Client: A phenylalanine draws several binder side chains around it at the site on my target, a bacterial anti-sigma factor antagonist.

The target is: MEMTISKERQTTIFTLKGRLDSNTAPQFEKQLHDFLVAPSSHLVFDFDDLEYISSAGLRIILNTAKAYNSSPYRFVACAMQEHVQEVFEISGFDSFITIHRSVDESLAALNEE

My starting minibinder is: LRFFRRRNGGRSRDGLDETLREIMRKMRSAFTSIISPAKDNDGFTEEDFDAIIDFFEEFADFIDFFFRLRRLRK

Predicted structure:
Amino acid sequence: MEMTISKERQTTIFTLKGRLDSNTAPQFEKQLHDFLVAPSSHLVFDFDDLEYISSAGLRIILNTAKAYNSSPYRFVACAMQEHVQEVFEISGFDSFITIHRSVDESLAALNEE
Amino acid sequence: LRFFRRRNGGRSRDGLDETLREIMRKMRSAFTSIISPAKDNDGFTEEDFDAIIDFFEEFADFIDFFFRLRRLRK
């Protein structure tokens, strides 16, 4: 798995590429740690190039949502491929995680708040 | 075709698939019960997230198995 961290319009964007599973999740958690302990901006997970997510990946997303819920900042996901989004919907995750179609849509929604 | 495997009898993937769908329906119903109070209160508390995480941890292995079946059926 490859990941890129960028900042645009004072929002942090994690761009994920490849697979988020039990083999790759620990590295992702290490990158996220400081952002979750002390949120300092809105957070976007860009899933455009993410081809697979497992329960290990979903656990990270749950923990991220929890951490940001107790902060003044928002956490959203975007650009999920259809099969990844179906997994979220079957699991019920779309009930507490906002999912946008693109990074641009996410940034627009976050900056209007 | 995936439907041809439904006719294999015994411990076929069709029987397992139906069992998994039933479990997923029960999981979704239980999940909805956890989040309904949060929706009524116009937000999720830390206790709501703790309940969601506990629920997820109980079914994590099953969720992984379901995801693997989805990959095979695509």
């Amino acid at each position: 798995m490859e990941m890129t961290i960028s900042k645009e319009r004072q929002t942090t964007i994690f761009t994920l590429k490849g697979r988020l599973d039990s083999n790759t999740a620990p590295q992702f958690e290490k990158q996220l740690h400081d952002f979750l302990v002390a949120p300092s901006s809105h957070l976007v997970f860009d899933f455009d190039d993410l081809e697979y997510i497992s329960s290990a990946g979903l656990r990270i997303i749950l923990n991220t949502a929890k951490a940001y819920n107790s902060s003044p900042y928002r956490f959203v996901a975007c650009a999920m491929q259809e099969h990844v989004q179906e997994v979220f919907e079957i699991s019920g995750f779309d009930s507490f995680i906002t999912i946008h179609r693109s990074v641009d849509e996410s940034l627009a929604a976050l900056n209007e708040e | 075709l995936r439907f041809f495997r439904r006719r294999n009898g015994g411990r076929s993937r069709d029987g397992l698939d139906e069992t998994l769908r039933e479990i997923m329906r029960k999981m979704r119903s239980a999940f909805t019960s956890i989040i309904s109070p949060a929706k009524d209160n116009d937000g999720f508390t830390e206790e709501d997230f703790d309940a969601i995480i506990d629920f997820f941890e109980e079914f994590a292995d099953f969720i992984d198995f379901f995801f693997r079946l989805r990959r095979l059926r695509k």

Consultant: That is target F96, which binder F31, F44, F49 and I52 lie against. Every structure and binding outcome here is a computer prediction, not a measurement. Each trial alters the binder and is compared with the baseline, the best design so far.

Client: What does I35V/F67S do?

Consultant: I35, in the binder's first helix, grazes target S95, while F67, in the second, rests on target S54, L58 and V87. The pair is expected to help and becomes the baseline. V35 has no lasting contact, but S67 meets target Y52 and V87 and hydrogen-bonds to the backbone of target I53. A small polar residue may fit better here, though the credit is shared.

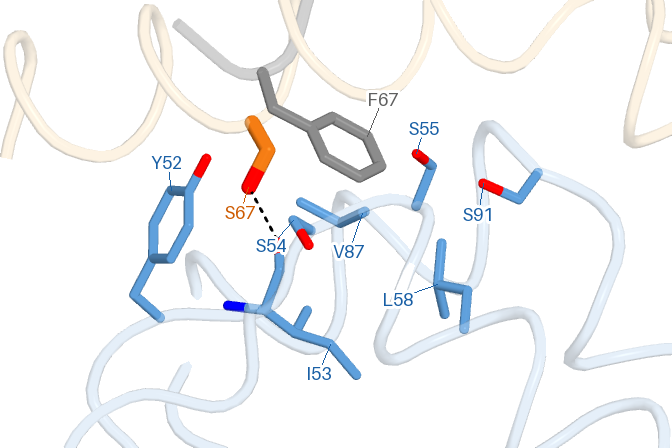
F67S near target Y52, I53 and V87, with the old side chain gray, the new one orange and target residues blue. Dashes in these pictures mark polar contacts in a single prediction; the discussion ignores those that don't recur across predictions.

Client: And M24R/A60F?

Consultant: M24 lies against target I90, and A60, in the second helix, brushes target S55. This variant is predicted to bind far more weakly, with no reliable pose. A charge beside isoleucine or a ring crowding serine could be responsible.

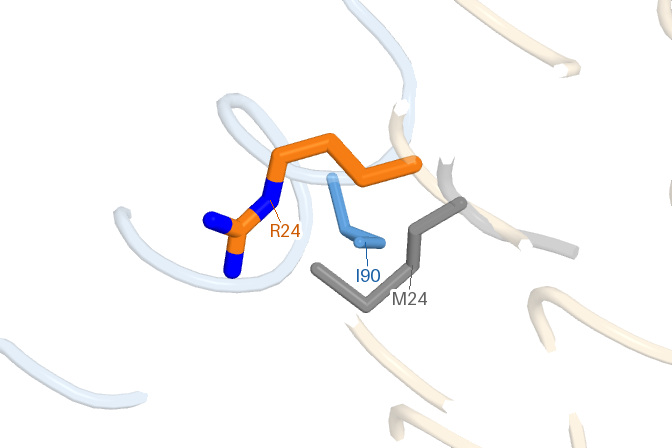
M24R beside target I90.

Client: What about A60G alone?

Consultant: It removes the methyl group that skims target S55, and is expected to hurt badly. No dependable arrangement emerges. So light a contact hardly explains that, but glycine may loosen the helix.

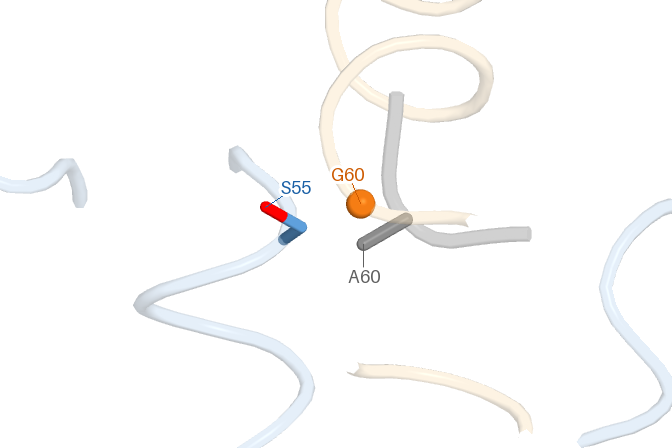
A60G beside target S55.

Client: How does E57Y fare?

Consultant: E57, in the second helix, forms a salt bridge with target R59. The substitution is predicted to be harmful. Tyrosine only grazes the arginine, and new contacts elsewhere apparently cannot make up for the lost charge pairing.

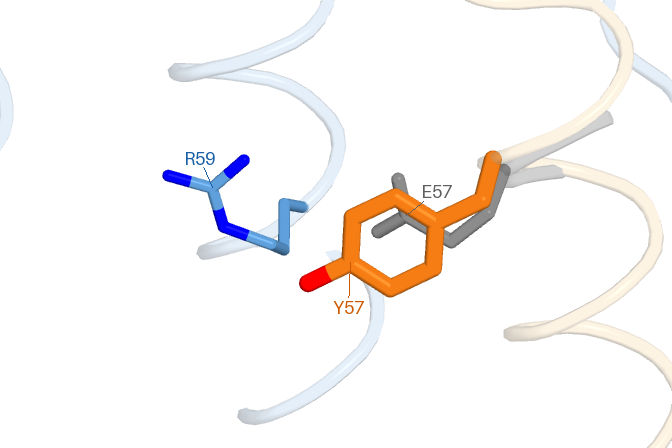
E57Y beside target R59.

Client: Suppose two isoleucines shrink, with I53G/I63V?

Consultant: Both are in the second helix: I53 rests on target L62, and I63 lightly touches target L58, V87 and S91. The pair is predicted to be harmless but brings no gain, so the baseline stays. V63 keeps its light contacts, while G53 and binder F56 ease away from L62. Neither isoleucine seems essential.

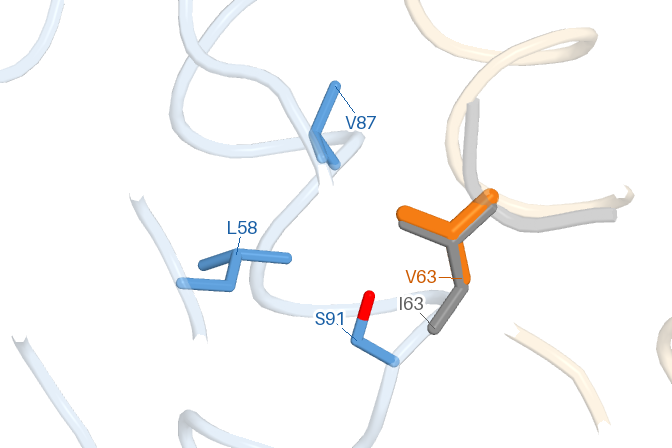
I63V near target L58, V87 and S91.

Client: What happens with E57W?

Consultant: This also replaces the acid paired with target R59, and is predicted to destabilize the complex. Tryptophan does lie against the arginine, but binder F31 loses target S95 and binder F56 loses target L62. Together with tyrosine, it suggests that a ring is a poor exchange for the charge.

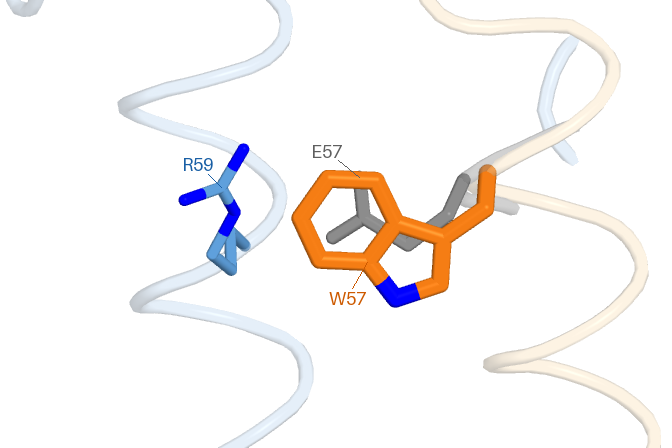
E57W beside target R59.

Client: And F31S/F66H?

Consultant: F31, in the first helix, covers target G92, S95 and F96. F66, in the second, covers target E86, V87 and I90. Much weaker binding is predicted, and the binder finds no convincing position. Both substitutions make nonpolar contacts more polar, so either could be costly.

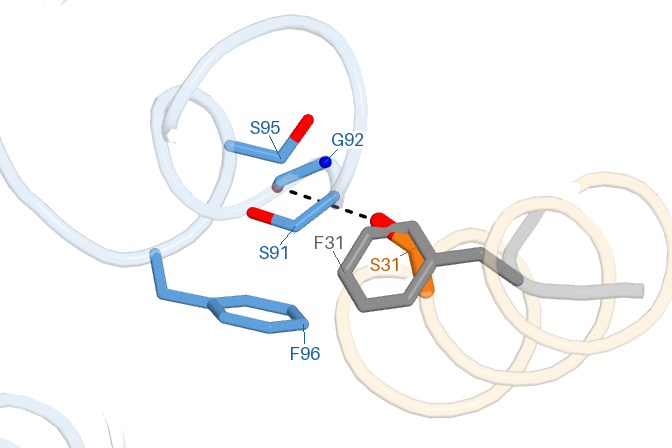
F31S near target S91, G92, S95 and F96.

Client: How about M27K/S67W?

Consultant: M27, in the first helix, just reaches target I90. S67 touches target Y52 and V87 and bonds to the target's I53 backbone. The trial is expected to hurt. K27 finds no steady partner, while W67 keeps the serine's contacts and adds target H83. Binder R68 loses Y52, so bulk may disturb the neighbors, though the lysine could equally be at fault.

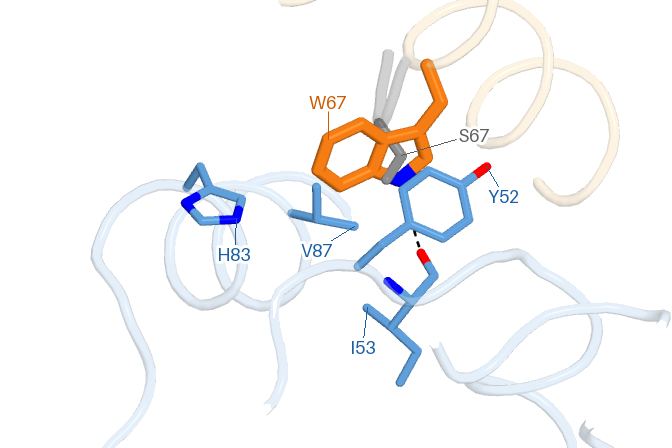
S67W near target Y52, I53, H83 and V87.

Client: What of F31R/F56L?

Consultant: F31 sits over target G92, S95 and F96, and F56, in the second helix, spreads across target S55, L58, R59, L62 and F93. The variant is predicted to bind more weakly and has no trustworthy pose. Arginine seems ill suited beside F96, but this trial cannot separate it from the leucine.

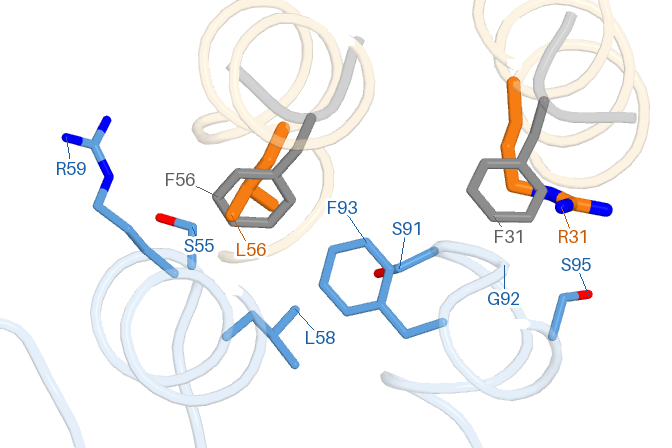
F56L and F31R near target L58, R59, G92, F93 and S95.

Client: Does S67Y change anything?

Consultant: It replaces the serine nestled by target Y52, I53 and V87, and is predicted to be harmful. The pose becomes uncertain. Designs with phenylalanine, tryptophan or tyrosine here all trail the serine design, which suggests limited room.

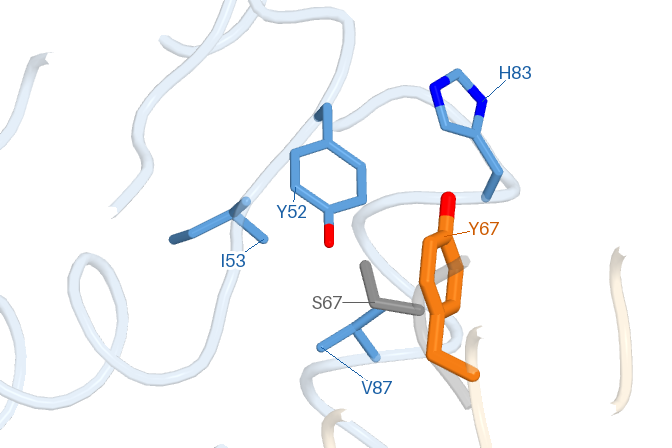
S67Y near target Y52, I53, H83 and V87.

Client: And R71Y?

Consultant: R71, late in the second helix, leans on target Y52 but sits near the like charge of target R19. The substitution is predicted to stabilize the complex greatly and joins the baseline. Y71 lies against target E51, Y52 and H83, and binder K74 gains a salt bridge with E51. It probably removes repulsion while giving the target's rings an aromatic partner.

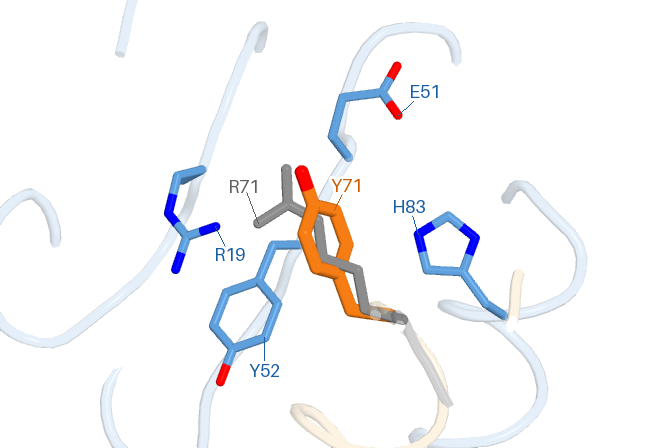
R71Y near target R19, E51, Y52 and H83.

Client: What comes of I52L/F65D?

Consultant: Both are in the second helix, where I52 touches target L62 and F96 and F65 has no regular target contact. The pair is expected to hurt. L52 keeps L62 but loses F96, and D65 still contacts nothing steadily. Aspartate might unsettle the binder's own helix, though the contacts cannot show that.

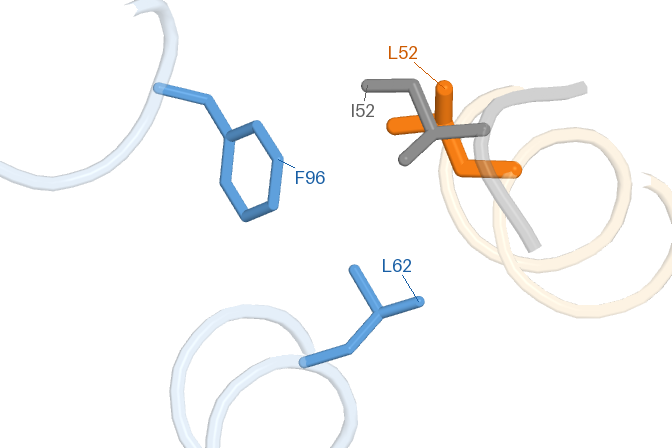
I52L near target L62 and F96.

Client: And F31M/R70V?

Consultant: F31 spans target G92, S95 and F96, while R70, in the second helix, forms a salt bridge with target E86. Weaker binding is predicted. M31 retains only F96, and V70 touches target H83, which binder Y71 loses. Narrower coverage, the missing bridge or the disturbed tyrosine could each contribute.

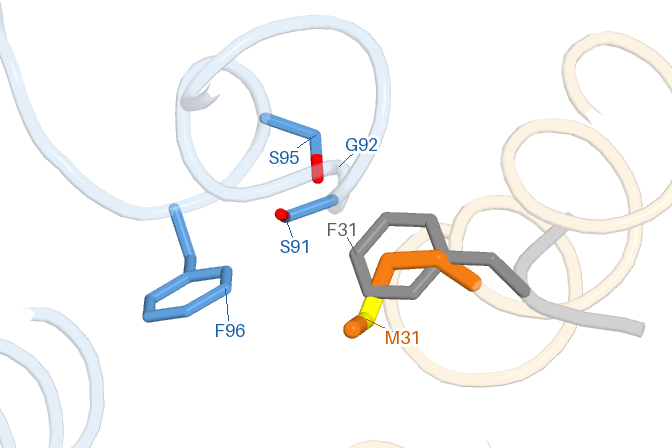
F31M near target S91, G92, S95 and F96.

Client: How does F55S/A60F turn out?

Consultant: F55, in the second helix, skims target S91, and A60 skims target S55. The combination is predicted to destabilize the complex. The new serine has no stable contact. F60 presses on target S55, while binder D64 loses its packing there and binder F49 loses target L62. The ring may displace its neighbors, although it has not been tried alone.

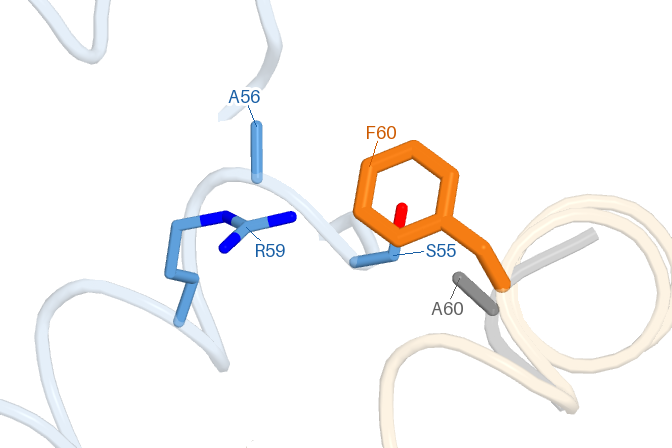
A60F near target S55, A56 and R59.

Client: What about F56E/D64W?

Consultant: F56 covers the patch around target L58, L62 and F93. D64, farther along that helix, hydrogen-bonds to the side chain and backbone of target S55. The pair is predicted to be very harmful, leaving no credible pose. It would plausibly bury a charge among nonpolar residues and give up those hydrogen bonds.

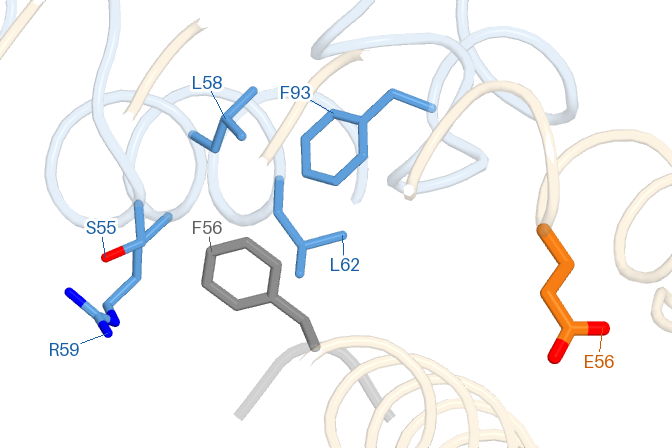
F56E laid onto the earlier design's pose, near target S55, L58, R59, L62 and F93.

Client: And M24L/F56L?

Consultant: M24 rests on target I90, and F56 on target S55, L58, R59, L62 and F93. This variant is predicted to bind more tightly and becomes the baseline. L24 keeps I90, and L56 holds L58 and R59. Binder F55 and I63 settle onto target S91 and S55, respectively, though binder F31 loses target F96. The contacts don't clearly explain the gain, but leucine looks acceptable at 56, which casts more suspicion on arginine in F31R/F56L.

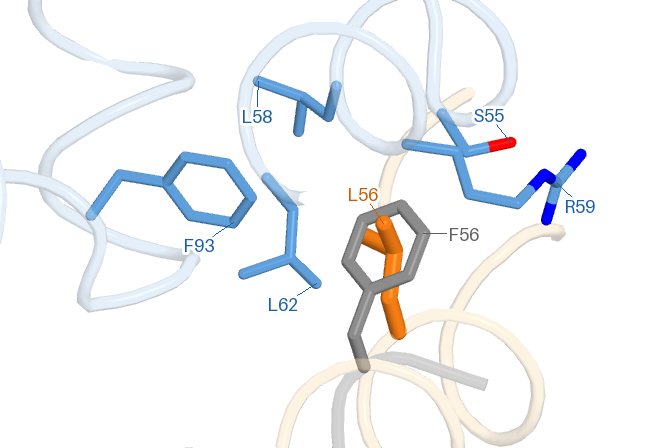
F56L near target S55, L58, R59, L62 and F93.

Client: What does E57D do?

Consultant: In this baseline, E57 only brushes target R59. The shorter acid is predicted to be harmless, with no real gain, and is not kept. D57 forms the salt bridge, and binder F31 regains target F96. Either acid seems to serve, and a restored bridge need not improve the whole.

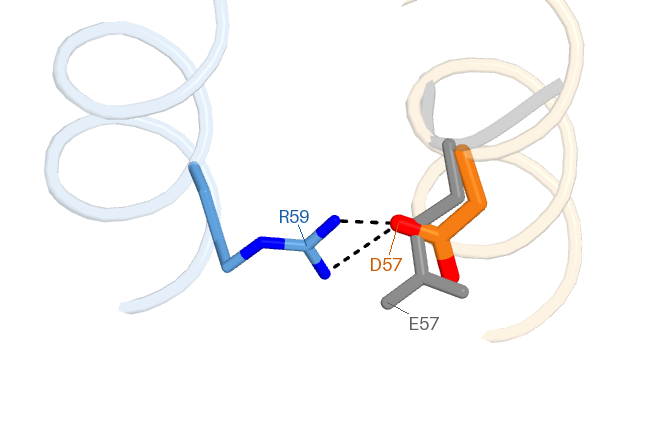
E57D beside target R59.

Client: And I52L/F55V?

Consultant: I52 touches target L62 and F96, and F55 now rests on target S91. The pair is expected to help and is carried forward. L52 keeps both partners. V55 leaves the interface, while binder R21, M27 and R28 gain contacts with target I90, S91 and G92, respectively. Removing the ring may let the first helix approach, though neither substitution is isolated. The result also points to aspartate as the likelier problem in I52L/F65D.

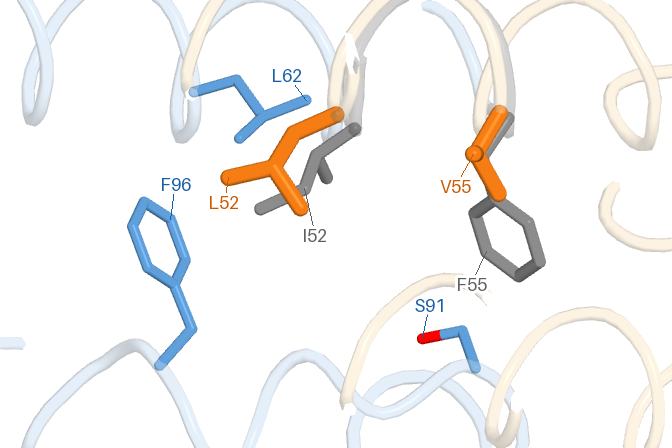
I52L and F55V near target L62, S91 and F96.

Client: Which design is best overall?

Consultant: That one, which carries M24L/I35V/I52L/F55V/F56L/F67S/R71Y. It has a confidently modelled interface and is predicted to bind far more tightly than the start.

Its sequence is: LRFFRRRNGGRSRDGLDETLREILRKMRSAFTSIVSPAKDNDGFTEEDFDALIDVLEEFADFIDFFSRLRYLRK

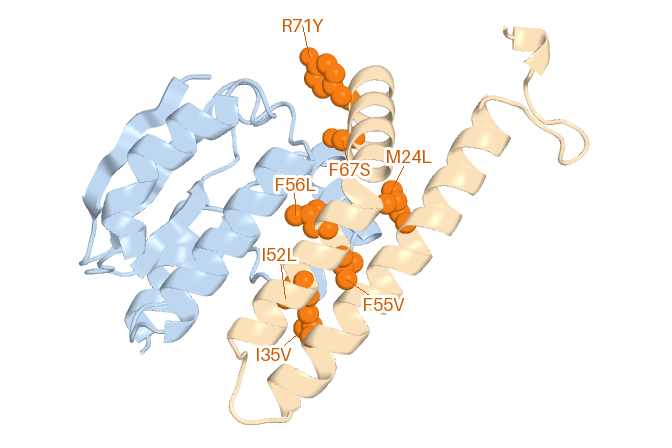
The whole final complex, with the target pale blue, the binder pale orange and side chains that differ from the start as orange spheres.

Client: So what does this target want from a binder?

Consultant: The predictions favor nonpolar cover for target L58, L62, I90, F93 and F96. The best design supplies leucines at binder 24, 52 and 56 and phenylalanines at 31, 44, 49 and 66. Around that core, it keeps an acid at 57 for target R59, binder E46 and D50 for target K66, and binder D64 for target S55, though of these only 57 is varied alone. The predictions also favor alanine at binder 60, serine at 67 and, most clearly, tyrosine at 71 against target Y52 and H83.

They argue against a positive charge facing target R19, rings at binder 57 or 67, and glycine at 60. On the less certain evidence of paired substitutions, they also disfavor bulk at 60 and polar or charged side chains at 24, 31, 56 and 66.